Engineer: Let me put the two sequences down first. The target is a BrnT family toxin from Gemmatimonadota, possibly just one domain of it: MAILPDYFPDLEGFQWDAGNQAKNWDGHQVASGEIEQSFFNRPVIVAADRKHSRVEARHYLLGRSNEGRELTITFTIRGRLIRPIMARPMSRRERREYAQRKAVEAEGT
The binder is a nanobody, numbered sequentially along the chain: QVQLVESGGGLVQAGGSLRLSCAASGFILNIGIIAWYRQAPGKEREWVAAISLIDGSTKYADSVKGRFTISRDNAKNTVYLQMNSLKPEDTAVYYCYVRRFRDYWGQGTQVTVSA

Backbone model:
């Protein structure tokens, strides 16, 4: 049971441009497909990234690719599109939080 | 605004085939996951098959592997479930489910497989 932000129902897709298209592959070997998949595999954890929201609001998602790769994705919203900024493997703390969410959803079925 | 409409259900003899359709309106089936679920009388809803729209990968419940095929037609904004070698235990209401940035369920279509 993911708690999703109020803006999610209005979203229509993802924005990929020259500024973000290859960036996450080069740094962390995260393909754009893996980033998109992470939004749709449950569970997800989504929160505001208040540290970097002074110019444009940022958000992060903890999620999982189709192959099971656990990823942290930072993104912003442009119109009705998600624009990914950064994607990387989860930290140890993030994986612990994500594992707790998986356990709660499995038990609460 | 957003609707999922299943069709193609009906009565069929064991060993027969049916093709279910799930047509979407109000959004384009270009991202997310589409799945089929089914629910027999007195039983819990169970997952049957899924397709990831981003990479086209598919997954099937063990009970239907080799008999059912999920596919999509982007031009028609529609997903299909081809059901072959049907058995009486496949009798259920079949539901289309779409996961995008929120979840959507169809109203279901009845499939009845007679011995």
């Amino acid at each position: 049971m993911a708690i999703l932000p109020d803006y999610f129902p209005d979203l229509e897709g993802f924005q990929w441009d020259a500024g973000n298209q290859a960036k996450n592959w080069d740094g962390h070997q995260v393909a754009s497909g893996e980033i998109e998949q992470s939004f749709f595999n449950r569970p997800v954890i989504v929160a505001a990234d208040r540290k970097h929201s002074r110019v444009e609001a940022r958000h992060y998602l903890l999620g999982r690719s189709n192959e099971g790769r656990e990823l942290t994705i930072t993104f912003t919203i442009r119109g009705r599109l998600i624009r990914p900024i950064m994607a990387r493997p989860m930290s140890r703390r993030e994986r612990r939080e994500y594992a707790q969410r998986k356990a709660v959803e499995a038990e609460g079925t | 605004q957003v609707q999922l409409v299943e069709s193609g259900g009906g009565l069929v003899q064991a060993g027969g085939s049916l093709r279910l359709s799930c047509a979407a309106s109000g959004f384009i089936l270009n991202i997310g996951i589409i799945a089929w679920y089914r629910q027999a009388p007195g039983k819990e809803r169970e997952w049957v098959a899924a397709i990831s729209l981003i990479d086209g990968s598919t997954k099937y419940a063990d009970s239907v592997k080799g008999r059912f095929t999920i596919s999509r037609d982007n031009a028609k904004n529609t997903v299909y479930l081809q059901m072959n070698s049907l058995k009486p235990e496949d009798t259920a209401v079949y539901y289309c489910y779409v996961r995008r940035f929120r979840d959507y369920w169809g109203q279901g279509t009845q499939v009845t497989v007679s011995a």
Where on the target does it sit?

Analyst: On a patch built around the target's Phe40. Helices supply Phe8, Pro9, Asp10, Gly33, Glu36, Gln37 and Phe40, a strand supplies Ile82, and loops supply Leu11, Glu12, Gly13, Phe14, Asn41, Arg42 and Asn66. So there is a greasy centre with polar and charged groups around it. The binder's Phe101, in CDR3, reaches into that centre, while Ile31 and Ile33 of CDR1 and Ile54 of CDR2 lie against Phe40. Asp103 forms a salt bridge with the target's Arg42. All of this is computed, the structures and the binding outcomes alike; nothing is measured, and whether any of these designs really binds is unknown.

Engineer: The first mutant has two substitutions: aspartate in place of Asn30 in CDR1, and asparagine in place of Ser52 in CDR2. Asn30 has no steady contact with the target, and Ser52 hydrogen-bonds to the target's Asn66. Can you tell me, please, whether binding to the target gets worse or better?

Analyst: Better, most likely, by prediction, so both substitutions carry forward. Asn52 keeps the hydrogen bond to Asn66, and Asp30 still touches nothing steadily. The modelled changes are in CDR3: Phe101 now also meets Pro9 and Glu12, and Arg102 hydrogen-bonds to the backbone of Pro9, while Arg99 loses its packing on Phe40. The contacts don't show which substitution helps.

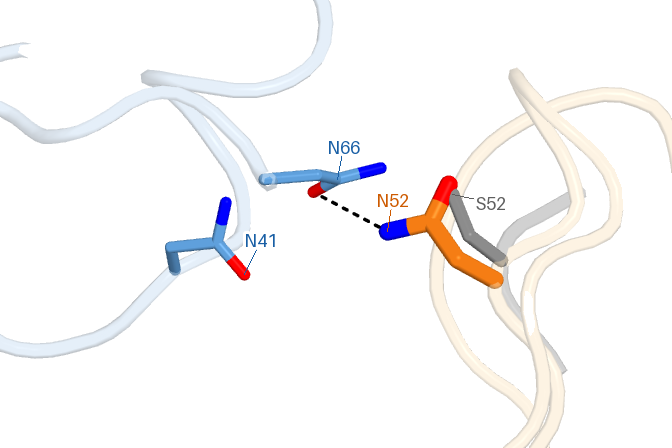
Asparagine in place of Ser52, near the target's Asn41 and Asn66; the old side chain is gray, the new one orange and the target's residues blue. Here and below, any dashes link polar atoms that lie close in one sampled model; the text goes by what most predictions agree on, which may be fewer bonds.

Engineer: On that new running best, the next mutant puts leucine in place of Ile33, glutamate in place of Asp55 and proline in place of Arg102. Ile33 packs on Phe40, Asp55 hydrogen-bonds to Asn66, and Arg102 both rests on Pro9 and pairs with the target's Asp10. How does it stack up against the running best on binding?

Analyst: Far behind it, by prediction, and the running best stands. The model finds no placement it can trust, so there are no new contacts to read. Proline has no charge to offer Asp10, which probably hurts, but the three substitutions can't be separated.

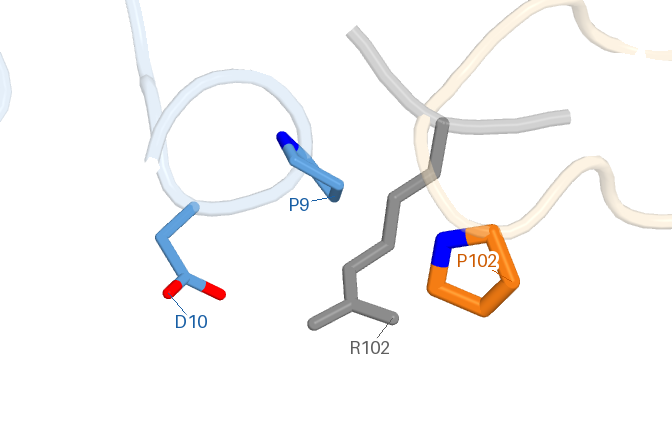
Proline in place of Arg102, laid onto the earlier design's pose, with the target's Pro9 and Asp10.

Engineer: Now threonine in place of Ile31, leucine in place of Ile54 and lysine in place of Arg102. Ile31 packs on the target's Phe14 and Phe40, Ile54 on Glu36, Gln37 and Phe40, and Arg102 is again the partner of Pro9 and Asp10. Does this mutant gain or lose affinity for the target?

Analyst: It loses affinity, and a great deal of it, in the prediction; nothing carries forward. Again the binder has no reliable modelled position. Threonine puts a polar group against two phenylalanines, a plausible part of the cost. Lysine keeps the positive charge, so charge loss isn't the explanation here.

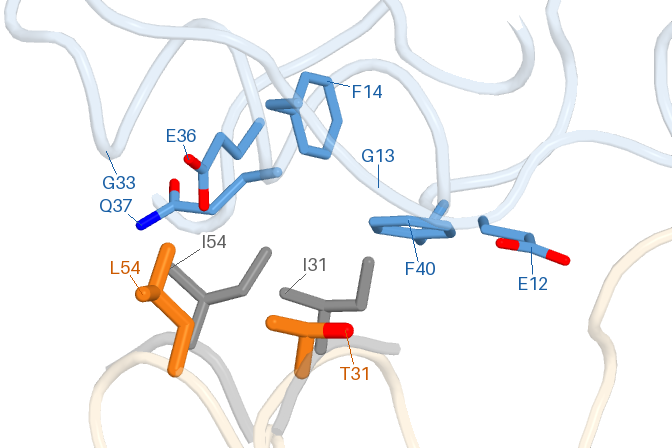
Threonine in place of Ile31 and leucine in place of Ile54, laid onto the earlier design's pose, with the target's Glu12, Gly13, Phe14, Gly33, Glu36, Gln37 and Phe40.

Engineer: A single substitution would be clearer. Take valine in place of Ile31, which lies against Phe14 and Phe40. Does binding get worse or better?

Analyst: Much worse, most likely, going by the prediction, so Ile31 stays. The predicted complex loses its defined arrangement. Valine is still greasy but slightly smaller, so it may fill less of the space beside the phenylalanines. So large a drop is more than the listed contacts explain.

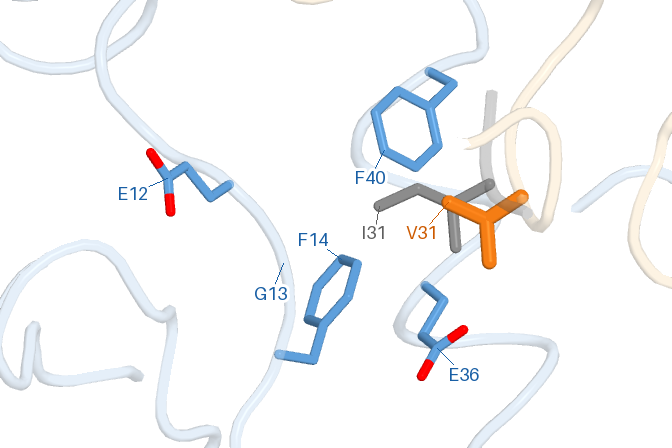
Valine in place of Ile31, laid onto the earlier design's pose, with the target's Glu12, Gly13, Phe14, Glu36 and Phe40.

Engineer: The next mutant changes three polar positions: leucine in place of Asp55, tyrosine in place of Arg99 and asparagine in place of Arg102. Asp55 bonds to Asn66. Arg99 hydrogen-bonds to the backbone of Phe40 and packs on Arg42, despite the like charge. Arg102 holds Pro9 and Asp10. How does it compare with the running best?

Analyst: It is predicted to fall far behind, and the running best is unchanged. No dependable set of contacts emerges. Leucine can't hydrogen-bond through its side chain, and asparagine can't form a salt bridge with Asp10, so polar anchoring probably suffers. Which loss matters most stays open.

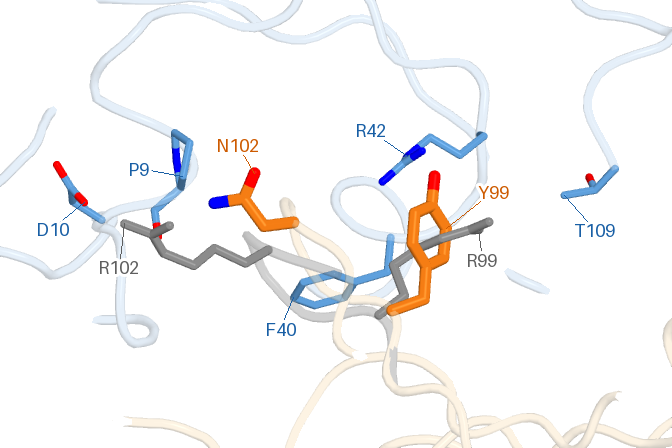
Tyrosine in place of Arg99 and asparagine in place of Arg102, laid onto the earlier design's pose, with the target's Pro9, Asp10, Phe40, Arg42 and Thr109.

Engineer: Back to Ile31, still packed on Phe14 and Phe40. Leucine has the same number of carbons. Does that mutant gain or lose affinity?

Analyst: It loses affinity heavily, according to the prediction, and isn't kept. The model gives no settled pose. Since leucine matches isoleucine in size and greasiness, neither explains the result; the branching of the side chain differs, and that may matter in this background.

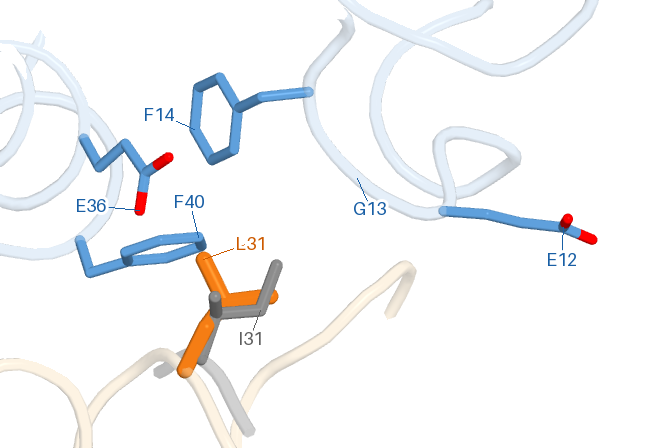
Leucine in place of Ile31, laid onto the earlier design's pose, with the target's Glu12, Gly13, Phe14, Glu36 and Phe40.

Engineer: Then glutamine in place of Ile54, in CDR2. The isoleucine packs on Glu36, Gln37 and Phe40, two of which are polar. Does binding get worse or better?

Analyst: Much worse, most likely; that is the prediction, and Ile54 remains. The binder's placement becomes uncertain. Glutamine is polar, so it likely gives up greasy contact with Phe40, and having polar neighbours doesn't appear to compensate.

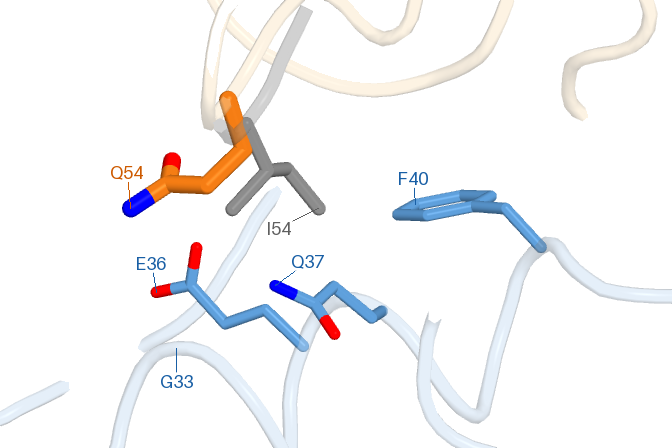
Glutamine in place of Ile54, laid onto the earlier design's pose, with the target's Gly33, Glu36, Gln37 and Phe40.

Engineer: Next, methionine in place of Ile33 together with isoleucine in place of Ser57. Ile33 packs on Phe40; Ser57 only grazes Asn66. Where does this mutant stand against the running best?

Analyst: Far behind it in predicted binding, so neither substitution is carried forward. The interface can't be modelled with confidence. Methionine is greasy too, but longer and more flexible, and may fit less well against Phe40. Isoleucine at 57 could contribute as well, and this pair can't tell them apart.

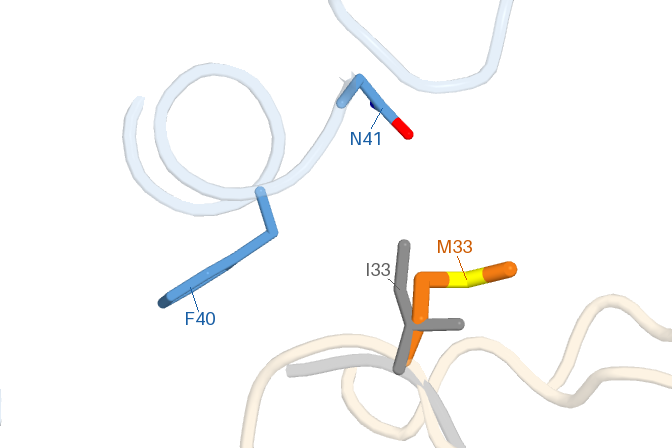
Methionine in place of Ile33, laid onto the earlier design's pose, with the target's Phe40 and Asn41.

Engineer: What about alanine in place of Ile31? That cuts the side chain facing Phe14 and Phe40 down to a stub. Gain or loss of affinity?

Analyst: A large loss, as predicted, and the running best holds. The modelled pose is no longer dependable. Alanine leaves little greasy surface to cover the two phenylalanines, which is a reasonable inference for the drop.

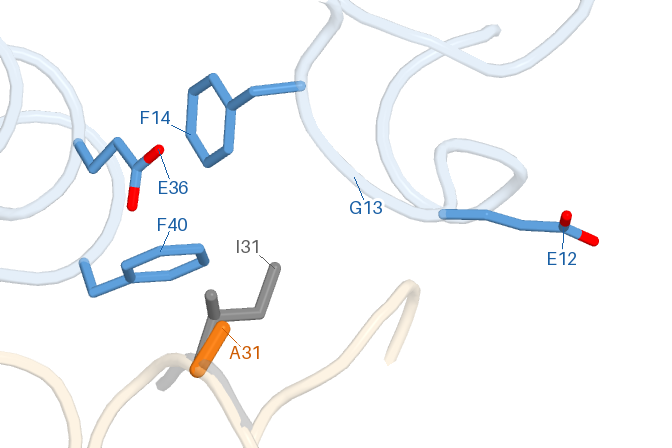
Alanine in place of Ile31, laid onto the earlier design's pose, with the target's Glu12, Gly13, Phe14, Glu36 and Phe40.

Engineer: Now a residue that faces away from the action: valine in place of Ile34, in CDR1. Ile34 has no steady contact with the target. Does binding get worse or better?

Analyst: Better, most likely, in the prediction, so Val34 joins Asp30 and Asn52 in the running best. Val34 makes no steady target contact either, and no other contact is seen to change. The contacts don't explain the gain; an indirect effect through the nanobody itself is possible, but not shown.

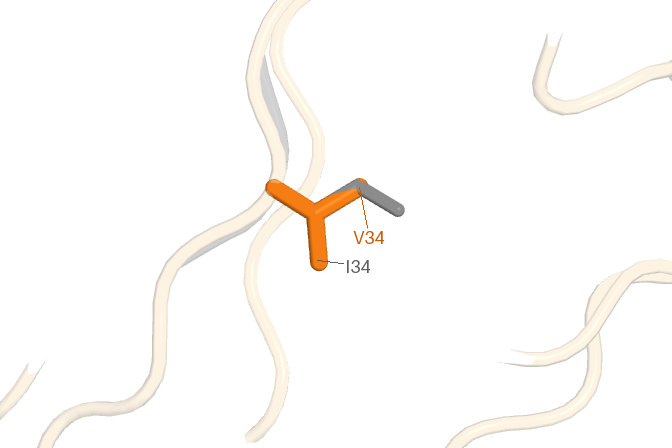
Valine in place of Ile34, with no target residue close enough to be drawn.

Engineer: On that background, a bulkier set: tyrosine in place of Gly32, arginine in place of Ile54 and glutamate in place of Tyr97. Gly32 lightly brushes Phe40, Ile54 packs on Glu36, Gln37 and Phe40, and Tyr97 just reaches Arg42. How does this mutant stack up?

Analyst: Well behind the running best, by prediction, and all three are dropped. There is no trustworthy pose. Arginine could in principle attract Glu36, but it swaps a greasy side chain for a charged one beside Phe40, a likely cost. The other two changes may share the blame.

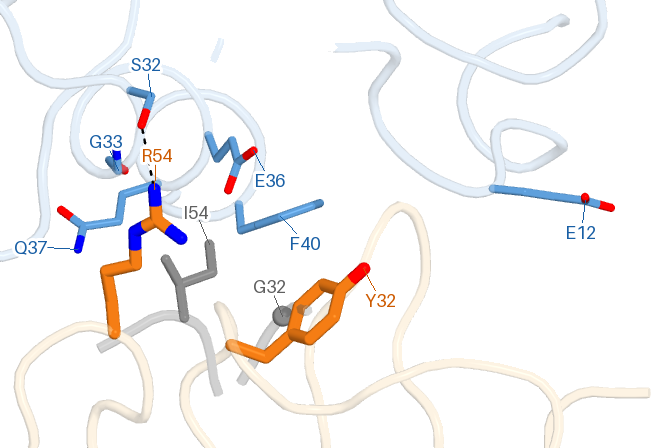
Arginine in place of Ile54 and tyrosine in place of Gly32, with the target's Glu12, Ser32, Gly33, Glu36, Gln37 and Phe40.

Engineer: Phe101 hasn't been touched yet. It packs on Phe8, Pro9, Leu11, Glu12, Gly13, Phe14, Phe40 and Ile82. This mutant has arginine there, plus asparagine in place of Asp55, the partner of Asn66. Does it gain or lose affinity?

Analyst: It loses affinity by a wide margin in the prediction, leaving the running best as it was. The model can't place the binder firmly. Putting a charge where the ring meets a mostly greasy pocket is probably costly, although the change at 55 came along with it.

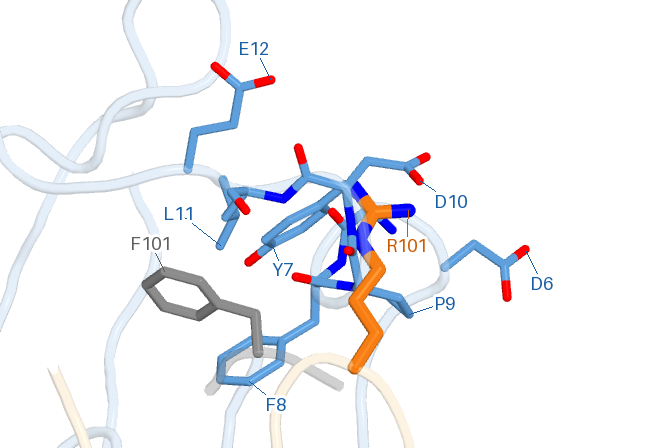
Arginine in place of Phe101, laid onto the earlier design's pose, with the target's Asp6, Tyr7, Phe8, Pro9, Asp10, Leu11 and Glu12.

Engineer: Keep that position greasy, then: leucine in place of Phe101, alone, against the same pocket. Worse or better?

Analyst: Much worse, most likely, by the same kind of prediction, so Phe101 stays. No firm contacts can be read. Leucine is greasy but smaller and lacks the aromatic ring, which suggests that greasiness alone isn't enough here.

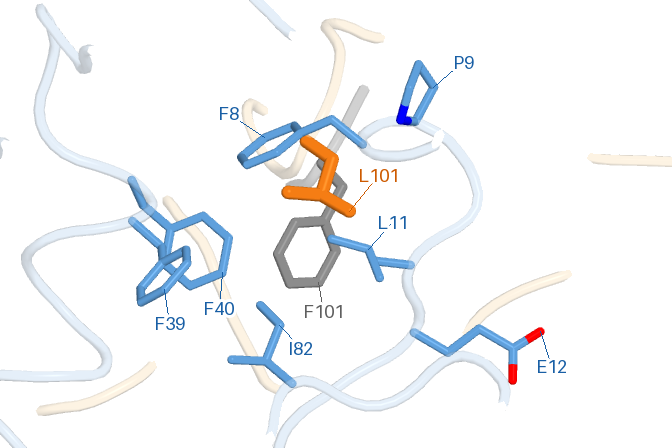
Leucine in place of Phe101, laid onto the earlier design's pose, with the target's Phe8, Pro9, Leu11, Glu12, Phe39, Phe40 and Ile82.

Engineer: The next mutant brings back leucine in place of Ile31, along with serine in place of Asn52 and isoleucine in place of Thr58. Ile31 packs on Phe14 and Phe40, Asn52 hydrogen-bonds to Asn66, and Thr58 has no steady contact. How does it compare with the running best?

Analyst: Ahead of it, by prediction, so all three carry forward. Leu31 still packs on Phe14 and Phe40, Ser52 still bonds to Asn66, and Asp55 adds a hydrogen bond to Gln37. That extra bond may help. Leucine at 31 alone was predicted to do badly earlier, so its effect seems to depend on the background; what rescues it can't be isolated.

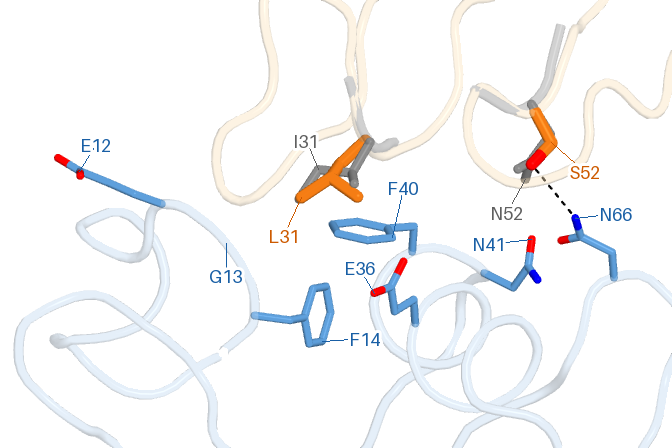
Leucine in place of Ile31 and serine in place of Asn52, with the target's Glu12, Gly13, Phe14, Glu36, Phe40, Asn41 and Asn66.

Engineer: From there, glutamate in place of Ser52, glycine in place of Arg99 and histidine in place of Asp103. Ser52 bonds to Asn66, Arg99 bonds to the backbone of Phe40 and packs on Phe40 and Arg42, and Asp103 has the salt bridge with Arg42. Gain or loss?

Analyst: A large loss of predicted affinity; none of the three is kept. The pose is unresolved. Histidine lacks the negative charge that pairs with Arg42, and glycine has no side chain to reach Phe40, so both edges of this contact probably weaken. Their shares can't be divided.

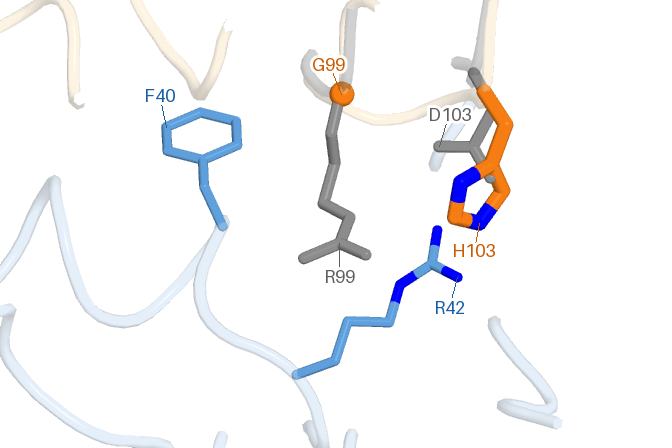
Glycine in place of Arg99 and histidine in place of Asp103, laid onto the earlier design's pose, with the target's Phe40 and Arg42.

Engineer: Asparagine in place of Arg102, this time alone. The arginine hydrogen-bonds to the backbone of Pro9, packs on Pro9 and forms a salt bridge with Asp10. Does binding get worse or better?

Analyst: Worse, most likely: a plain predicted drop, though not among the largest, and Arg102 stays. Here the pose holds. Asn102 only skims Pro9, and Phe101 loses its contact with Pro9 too. Asparagine is shorter and uncharged, which fits the loss of the link to Asp10.

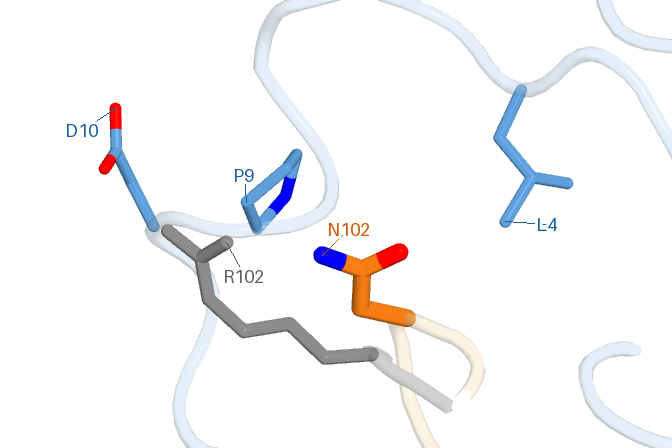
Asparagine in place of Arg102, with the target's Leu4, Pro9 and Asp10.

Engineer: And serine in place of Phe101, in that same pocket from Phe8 to Ile82? How does it stack up?

Analyst: Far behind the running best, as predicted, so the phenylalanine is kept. The binder has no clear modelled seat. Serine is small and polar, and likely leaves the greasy pocket largely unfilled.

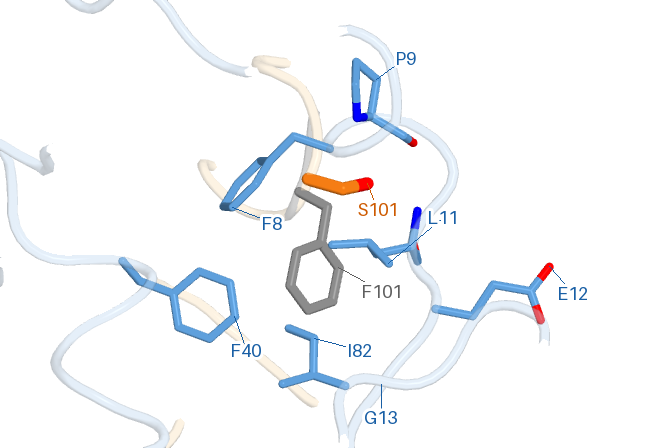
Serine in place of Phe101, laid onto the earlier design's pose, with the target's Phe8, Pro9, Leu11, Glu12, Gly13, Phe40 and Ile82.

Engineer: Now two larger rings: tyrosine in place of Ile33, which packs on Phe40, and histidine in place of Ser52, which bonds to Asn66. Does this mutant gain or lose affinity?

Analyst: It loses a lot of affinity in the prediction, and the running best stands. Yet this pose is readable. Tyr33 hydrogen-bonds to the backbone of Thr109, and His52 both bonds to and packs on Asn66. Against that, Asp55 loses Gln37, Phe101 loses Pro9, and Arg102 loses its bond to the backbone of Pro9. The bulkier side chains may disturb the fit elsewhere.

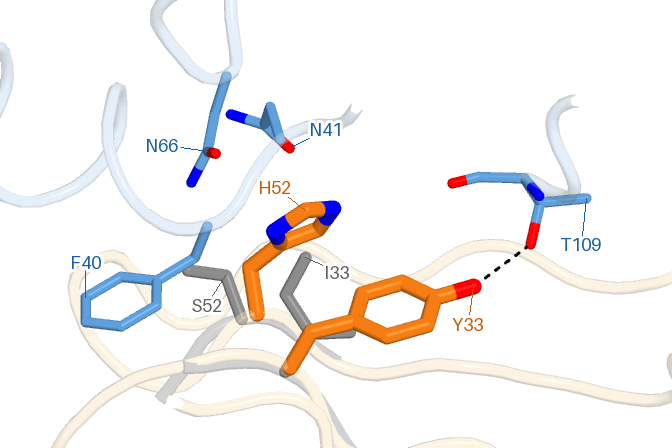
Histidine in place of Ser52 and tyrosine in place of Ile33, with the target's Phe40, Asn41, Asn66 and Thr109.

Engineer: Next, glutamate in place of Gly32, threonine in place of Ser52 and tyrosine in place of Arg100. Gly32 lightly touches Phe40, Ser52 bonds to Asn66, and Arg100 hydrogen-bonds to the backbone of Glu12. Worse or better?

Analyst: Much worse, most likely, by prediction, and nothing is carried forward. No reliable interface forms in the model. Glutamate puts a charge near greasy Phe40, which may hurt, but the three changes can't be ranked.

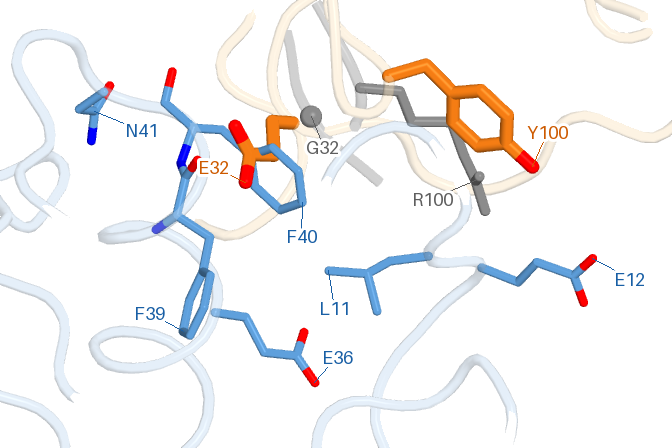
Tyrosine in place of Arg100 and glutamate in place of Gly32, laid onto the earlier design's pose, with the target's Leu11, Glu12, Glu36, Phe39, Phe40 and Asn41.

Engineer: So which design is the overall best?

Analyst: The mutant that brought in Leu31, Ser52 and Ile58, on top of Asp30 and Val34. Position 52 is back to its original serine. Its binding is predicted to be far better than the starting design's, with a confidently modelled interface: QVQLVESGGGLVQAGGSLRLSCAASGFILDLGIVAWYRQAPGKEREWVAAISLIDGSIKYADSVKGRFTISRDNAKNTVYLQMNSLKPEDTAVYYCYVRRFRDYWGQGTQVTVSA

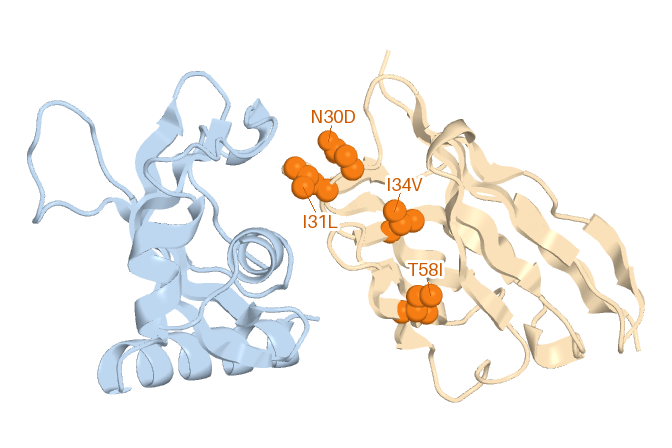
The whole final complex, target pale blue and binder pale orange, with the side chains that differ from the start as orange spheres.

Engineer: What does this target want from a binder, then?

Analyst: First, the predictions favor a phenylalanine at 101, filling the pocket lined by Phe8, Leu11, Phe14, Phe40 and Ile82. Leucine and serine each fail there alone, and arginine fails in company, so avoid shrinking that side chain or making it polar.

Around Phe40 they favor well-fitted greasy side chains. Ile54 should stay greasy: glutamine alone is costly, and even leucine fails, though only alongside other changes. Ile33 has no successful replacement, but each attempt came with a partner. At 31, isoleucine works in the early backgrounds and leucine in the final one, while valine and alanine do badly alone in the earlier background. Retest that position whenever its surroundings change.

Engineer: And the polar rim?

Analyst: Keep Arg102 for Pro9 and Asp10; losing it alone is predicted to weaken binding. Asp103 suits the target's Arg42, Asp55 suits Gln37 and Asn66, and Arg99 and Arg100 reach the backbones of Phe40 and Glu12. Those four were changed only in combinations, so the case for each is weaker. At 52, a small polar residue that reaches Asn66 is favored: serine and asparagine both appear in improved designs, while glutamate, histidine and threonine appear only in failed combinations.

Finally, don't ignore residues that never touch the target. Valine at 34 is predicted to help by itself, for reasons the contacts don't reveal. Asp30 and Ile58 arrive within improved mutants, but their own contributions remain unknown.